User: The target is a CheW-like domain-containing protein.

Target sequence: MSGAETISPFRLLYDIERRIREHMVPLPEPEARVGSWKGVTFRLKEWHLVAKQGVVQEIIASSRTTRVPGTQPWVVGIANIHGDPVPVVDLVDFFWGERSPTDPASRILLVRDGEIVCGILVSEVMGVHYFSEQDLCDEPHPFPVELGDYLAGCYRHGEVLWGEFNMQGLLQSPGIIDLSAN

Starting binder: GYIYTVEFRRNPYGDLTYLMSRDDKGDHLQVYLDEGLKDILEKYDAEILDAEYDEDRDIVNVKILIPN

Predicted starting complex, target first:
């Protein structure tokens, strides 16, 4: 095999960092951002959802969990996240009673609302996207009834329909607050 | 030092979104959602050892060294 032309890590990272600097504006731009907001995009089964950035603190690839006897099936267990015990919930199981399959795309969203801290296992995370009122969907959305109490709105980006997911509402729900199974 | 592999995915705007980090023991870094590669390097006083682009997954893998 002839010598392969390799892309230097510095060239690849320089190009990536240059594009980041060109798109990361350090200036405050409140007027340029009126009506837009940042959201963490994620997937539950086939549905694409977005939560407002303020509730989601971190994205975690995986963590060892310790099962807690007596909790509901959708409680994955307790994970040690940066030295703190954090309950982890399988959100697919929470809504549909189906344990999420083992999938390398799965991620845990570390979410916080006041003193409540929880890990939310989701099927995939696509990152931080911007949404504005111009993206609002003015037609009935196809999201399943199980998500209905947690959908605050619907946005269209190209061919993808995004449901705005009320993560704070989830954290305050009786099911999540009461992680002790009856 | 400590060596981590850090994964990013490009969003539609060209920015890199952090997805995960892992060392050889399975530990991960604390990375907040408003932190990018530059912020991680500064936060941990880290240096880049290697970087590669996984075209099939559209993921940028960056290996970093965090000093003792």
């Amino acid at each position: 095999m002839s010598g392969a032309e390799t892309i230097s890590p510095f060239r690849l990272l320089y190009d990536i960092e240059r594009r980041i600097r060109e798109h990361m504006v350090p200036l405050p731009e409140p007027e340029a951002r009126v009506g837009s907001w940042k959201g963490v995009t994620f997937r539950l089964k086939e549905w694409h959802l977005v939560a407002k950035q303020g509730v989601v603190q971190e994205i975690i690839a995986s963590s060892r969990t310790t099962r807690v006897p007596g909790t509901q099936p959708w409680v994955v267990g307790i994970a040690n996240i940066h030295g703190d015990p954090v309950p982890v919930v399988d959100l697919v199981d929470f809504f549909w009673g189906e344990r999420s399959p083992t999938d390398p795309a799965s991620r845990i969203l570390l979410v916080r609302d006041g003193e409540i801290v929880c890990g939310i296992l989701v099927s995939e995370v696509m990152g931080v996207h911007y949404f504005s009122e111009q993206d609002l969907c003015d037609e009935p959305h196809p999201f399943p009834v199980e998500l209905g109490d947690y959908l605050a709105g619907c946005y269209r980006h190209g061919e993808v329909l995004w449901g705005e997911f009320n993560m704070q509402g989830l954290l305050q729900s009786p099911g999540i607050i009461d992680l002790s199974a009856n | 030092g400590y060596i981590y592999t850090v994964e990013f995915r490009r969003n539609p705007y060209g920015d890199l979104t952090y997805l995960m980090s892992r060392d050889d023991k399975g530990d991960h870094l604390q990375v907040y959602l408003d932190e990018g590669l530059k912020d991680i390097l500064e936060k941990y006083d880290a240096e880049i050892l290697d970087a590669e682009y996984d075209e099939d997954r559209d993921i940028v893998n960056v290996k970093i060294l965090i000093p003792n």

Reply: Every structure and binding outcome here is predicted from a modeled interface, not measured.

User: What do the binder substitutions L19->V and R22->Y do to the strength of the complex?

Reply: They are predicted to weaken it, so the starting design remains the current lead. L19 grazes target I59, R107 and V125, and R22 grazes target A61 and S62. The variant cannot be placed reliably, and such light contacts leave the loss unexplained.

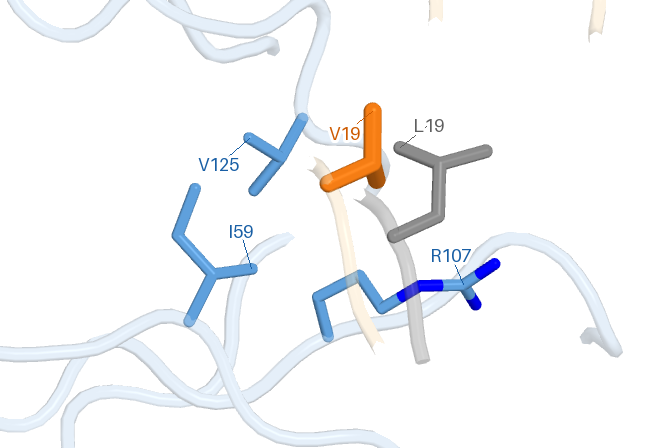
L19->V beside target I59, R107 and V125, with the old side chain gray, the new orange and target residues blue. The close-ups each come from a single predicted structure, whose polar contacts are dashed; the description keeps to bonds found in a majority of the models.

User: How would you describe the impact of Y13->D and Q30->G?

Reply: Negative, by prediction. Y13 lies against target H129 and Y130, hydrogen-bonding to the latter's backbone, while Q30 meets target H82. The new arrangement is uncertain, but both smaller residues plausibly sacrifice packing.

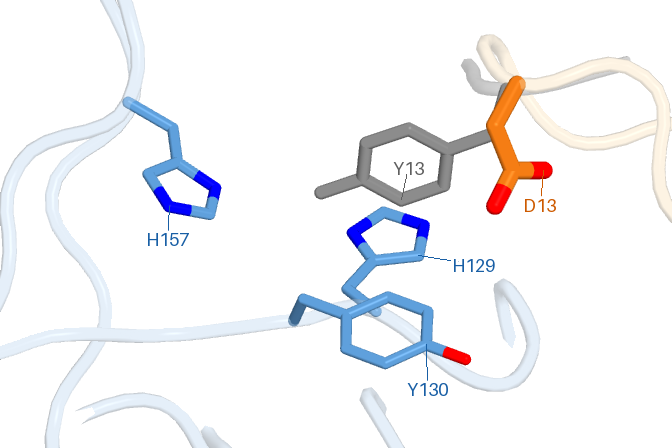
Y13->D overlaid on the earlier pose, near target H129, Y130 and H157.

User: Do P12->Q and R22->Q improve complementarity?

Reply: Yes, predicted binding improves, and this design becomes the current lead. Q12 keeps proline's contact with target H129 and adds packing and a hydrogen bond to the backbone at target Y130, a bond binder Y13 gives up. Position 22 stays peripheral, so Q12 seems the likelier contributor, though neither is tested alone.

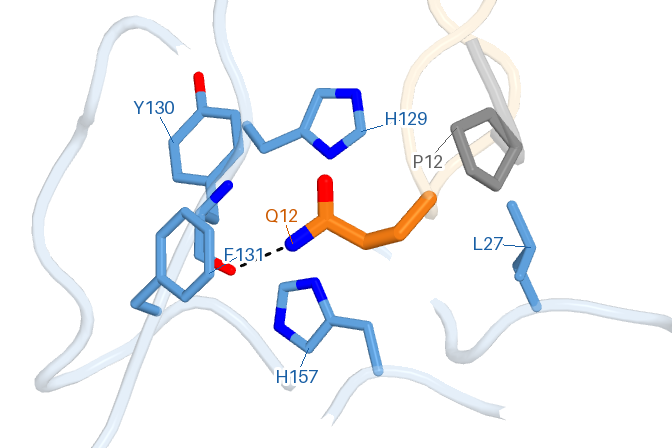
P12->Q among target L27, H129, Y130, F131 and H157.

User: Imagine the current lead with only G14->L, L29->Q and E55->D. How would its affinity compare?

Reply: Predicted affinity is far lower. G14 brushes target M24, L29 brushes target E58 and H82, and binder E55 has no lasting partner. Leucine might crowd the space at position 14, but without a dependable pose the cause stays open.

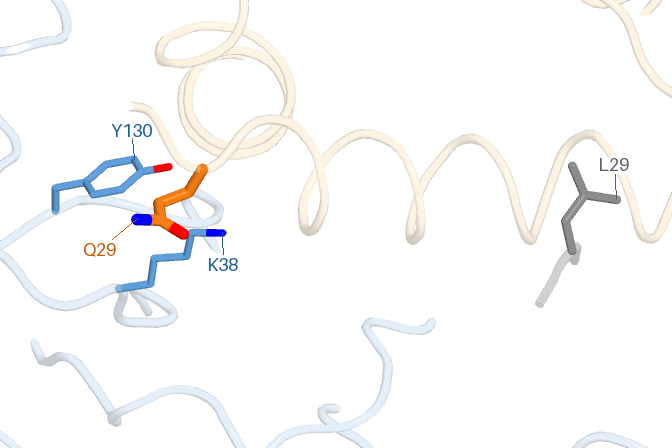
L29->Q overlaid on the earlier pose, with target K38 and Y130.

User: What are Y13->F and V60->G likely to do to binding?

Reply: Little, by prediction, so the current lead stays. F13 retains tyrosine's contacts with target R33 and Y130, though not L27, suggesting the hydroxyl is dispensable. Binder positions 60 and 53 lose target I16, and binder A51 loses target L13, at no evident net cost.

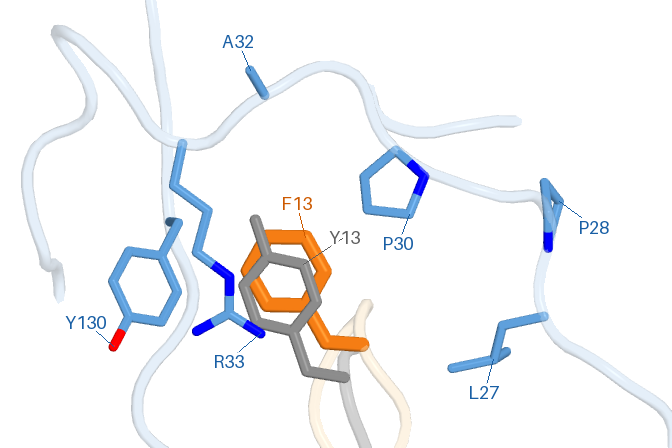
Y13->F near target L27, R33 and Y130.

User: What do Y18->H, L19->P and R57->A do to the strength of the complex?

Reply: They greatly weaken the modeled complex, leaving its geometry unresolved. L19 rests on target V125 and M126, while binder Y18 makes only glancing contact. Proline lacks a backbone NH and may disrupt their strand, outweighing any relief from removing binder R57's positive charge near target R107.

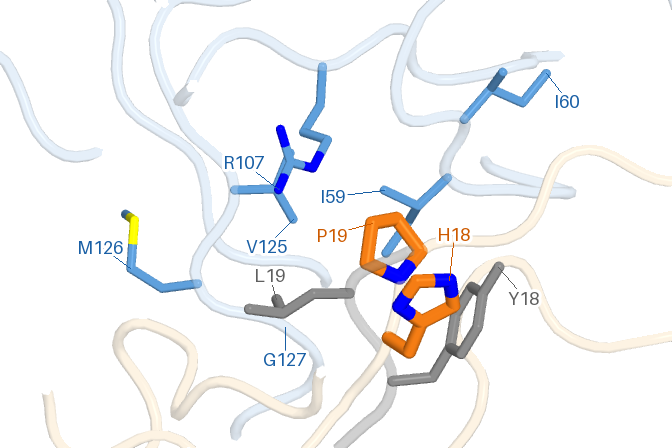
L19->P and Y18->H overlaid on the earlier pose, near target I59, V125, M126 and G127.

User: How would you describe the impact of D15->E and H28->F?

Reply: Positive, by prediction, and both carry forward. E15 preserves the salt bridge to target R33, and F28 keeps histidine's partners, target I60 and H82. A longer acid may reach more comfortably, and a less polar ring may suit the isoleucine, but their effects are not separated.

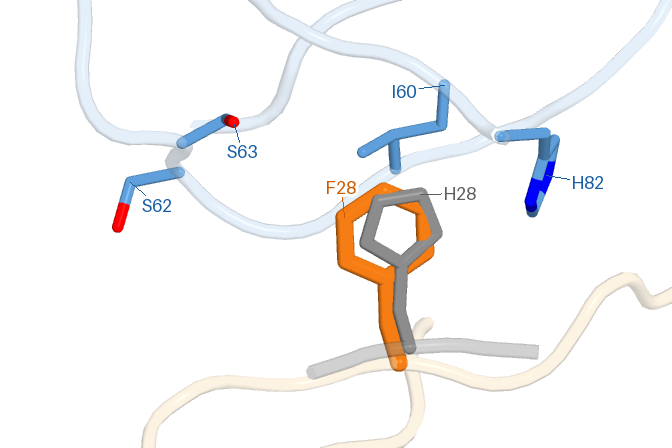
H28->F beside target I60, S62, S63 and H82.

User: Do E15->I, L37->F and E47->A improve complementarity?

Reply: No, predicted binding worsens sharply, with no trustworthy pose. Isoleucine cannot keep E15's salt bridge to target R33, and phenylalanine may be too bulky where L37 meets target L13. Binder E47 has no stable contact to lose.

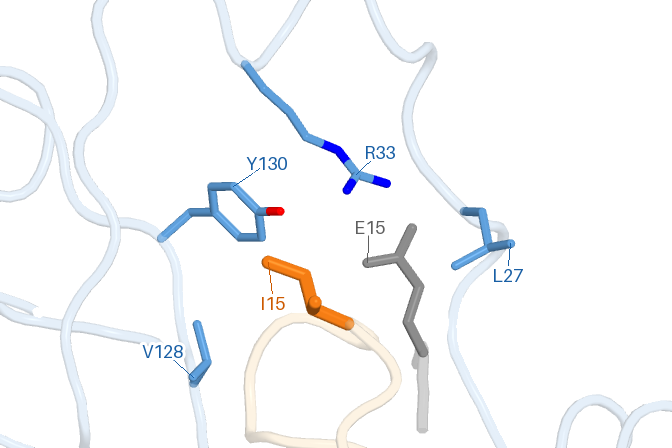
E15->I overlaid on the earlier pose, near target L27, R33, V128 and Y130.

User: Imagine the current lead with L37->E, E47->R and L49->R. How would its affinity compare?

Reply: Expected affinity is much lower, and the placement is uncertain. Of the original residues, only L37 steadily touches the target, at L13, so putting a charge against that hydrophobic side chain is a plausible cause.

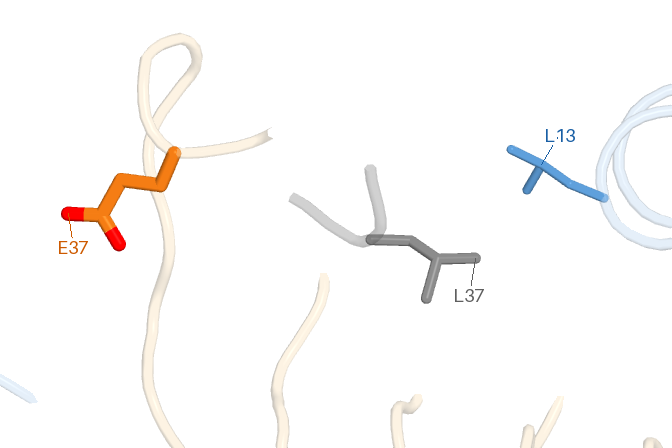
L37->E overlaid on the earlier pose, beside target L13.

User: What are Y13->D and F28->Q likely to do to binding?

Reply: They are predicted to diminish it greatly. D13 gains a salt bridge to target R33 and touches P30, but leaves target P28 and Y130. Q28 keeps target I60 and loses H82. Binder Q12 also stops packing against target Y130. The new charge pair apparently cannot replace what the rings provide.

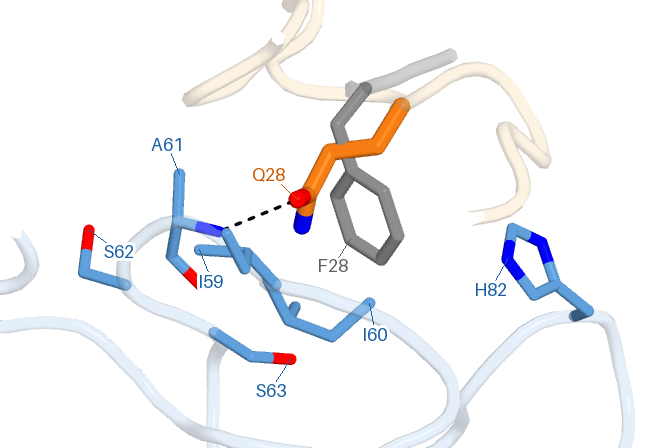
F28->Q near target I60, A61 and H82.

User: What do R10->L, F28->E and E47->R do to the strength of the complex?

Reply: They weaken it substantially in the prediction, and the binder shifts. R10's packing against target I20 and M24 gives way to a faint touch on target I16. E28 trades target I60 and H82 for a hydrogen bond to the target's A61 backbone, while binder position 47 stays unengaged. Either packing loss could matter.

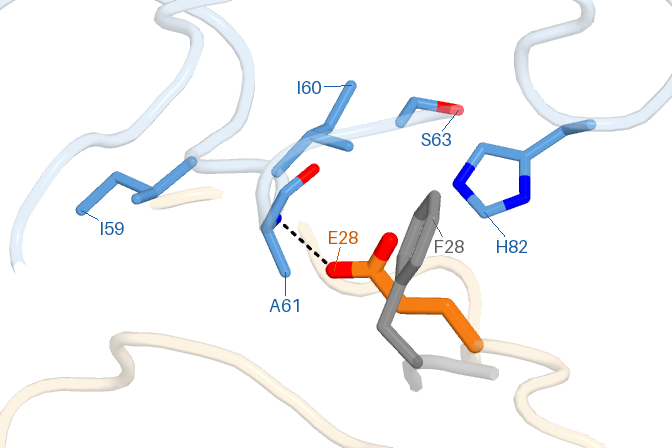
F28->E near target I60, A61 and H82.

User: How would you describe the impact of R9->H and D34->R?

Reply: Strongly negative, by prediction. H9 hydrogen-bonds to the backbone of target M126 but loses arginine's salt bridge to target E124. Binder N11 and L19 also lose packing. Position 34 remains marginal, which points toward the shorter, mostly neutral histidine as the problem.

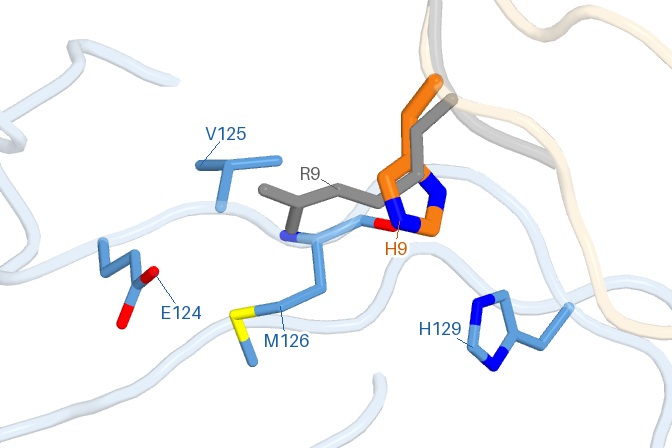
R9->H beside target E124, V125, M126 and H129.

User: Do Y13->F and F28->Y improve complementarity?

Reply: No, computed binding worsens. Position 13 still meets target P28, R33 and Y130, and position 28 target I60 and H82, so the contacts offer no explanation. The earlier tolerance of F13 casts suspicion on Y28's added hydroxyl.

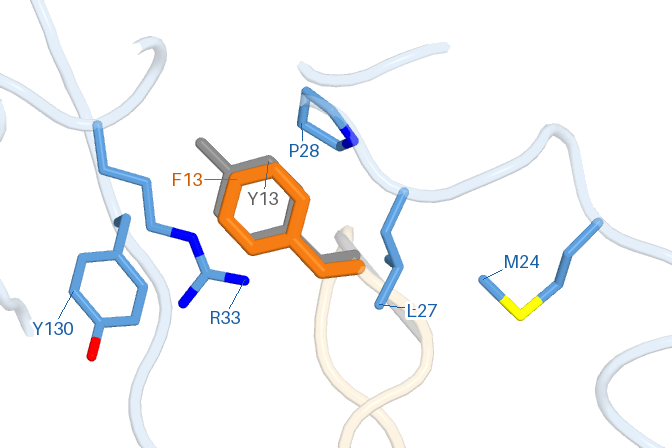
Y13->F beside target P28, R33 and Y130.

User: Imagine the current lead with S21->D and I48->Y. How would its affinity compare?

Reply: Modeled affinity is far lower, and no reliable arrangement emerges. I48 nestles against target P9 and L12, where tyrosine may not fit. Binder S21 has no persistent contact, though aspartate could unsettle its strand.

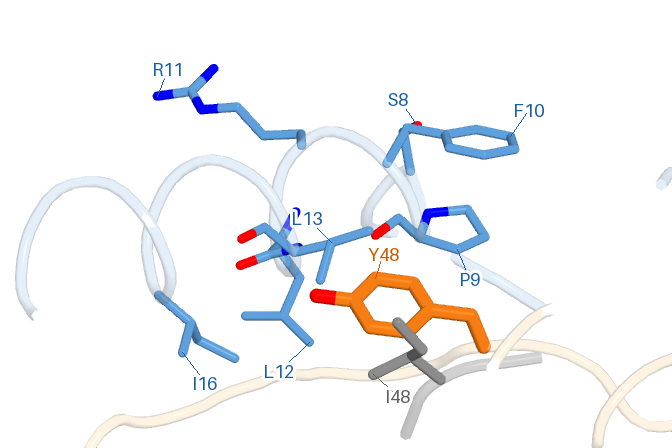
I48->Y overlaid on the earlier pose, near target P9, L12 and L13.

User: What are E47->D and D50->S likely to do to binding?

Reply: Nothing notable is predicted, and neither is kept. Position 47 stays unengaged, and position 50 swaps a light touch on target L12 for one on target P9, as befits the interface's edge.

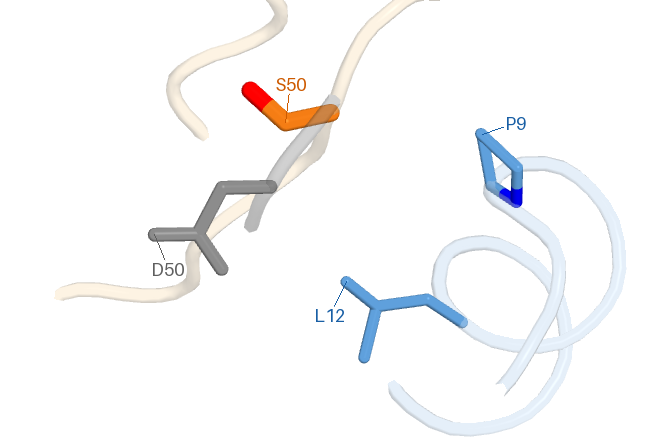
D50->S near target P9 and L12.

User: What do T17->V, M20->G and Q30->E do to the strength of the complex?

Reply: They strengthen it in the prediction, making this the current lead. V17, hydrophobic and suited to strands, settles against target G127, which threonine only skims. G20 surrenders packing against target A61 and R107, perhaps making room for the new hydrogen bond from binder L19's backbone to that arginine. E30 keeps target H82 but sits near the like-charged target E58, so not every substitution necessarily helps.

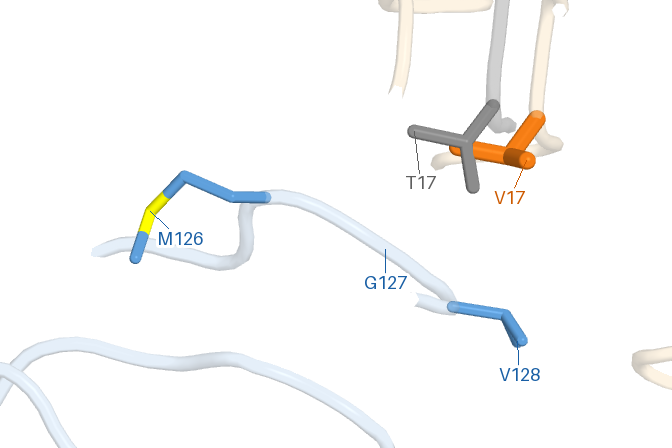
T17->V beside target M126, G127 and V128.

User: How would you describe the impact of G14->A, L33->I and I48->E?

Reply: Positive, by prediction, and all are kept. The pose shifts: position 48 leaves target P9 and L13 for salt bridges with target R18 and R21 and a hydrogen bond to target Y14. I33 trades target V56 for V40 and pairs backbones with target Q57, while binder A14 makes only slight contact. Binder L16 gains target Y14 as binder R10 leaves target I20 and M24. The gain may reflect this whole rearrangement.

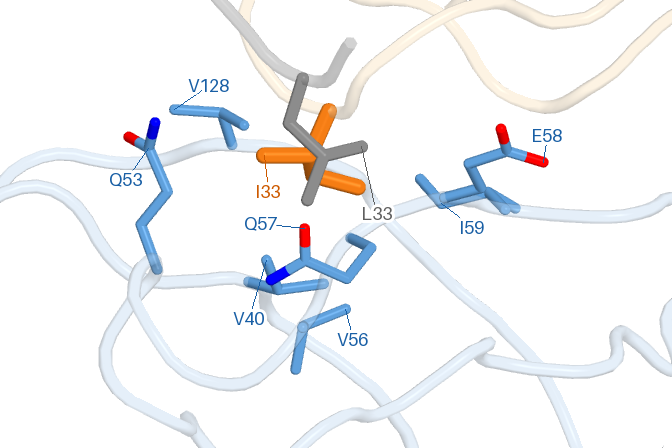
L33->I among target V40, Q53, Q57, E58 and I59.

User: Which design is best overall?

Reply: This last one, predicted to bind far better than the start. It carries P12->Q, G14->A, D15->E, T17->V, M20->G, R22->Q, H28->F, Q30->E, L33->I and I48->E.

Final sequence: GYIYTVEFRRNQYAELVYLGSQDDKGDFLEVYIDEGLKDILEKYDAEELDAEYDEDRDIVNVKILIPN

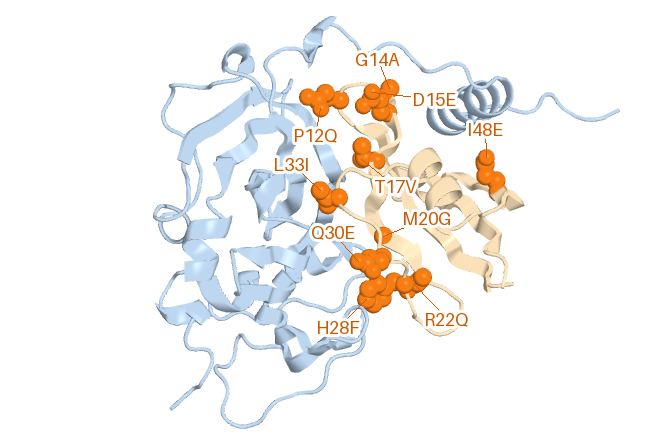
The final complex, with the target pale blue, the binder pale orange and side chains that differ from the start as orange spheres.

User: What does this target want from a binder?

Reply: The predictions favor matched charges: binder E7, R9, E15 and E48 opposite target R107, E124, R33 and R18/R21, respectively. They favor glutamine at 12 and an aromatic ring at 13 against target Y130, and phenylalanine at 28 against target I60, I81 and H82. Hydrophobic residues complete the interface, with binder V17 and L19 along target V125 to V128, binder I33 against target V40 and I59, and binder L16, L37 and V62 around target Y14.

Because substitutions come in groups, individual preferences are inferred. The predictions argue against histidine at 9, aspartate at 13, proline at 19, glutamine, glutamate or tyrosine at 28, phenylalanine or glutamate at 37, and tyrosine at 48.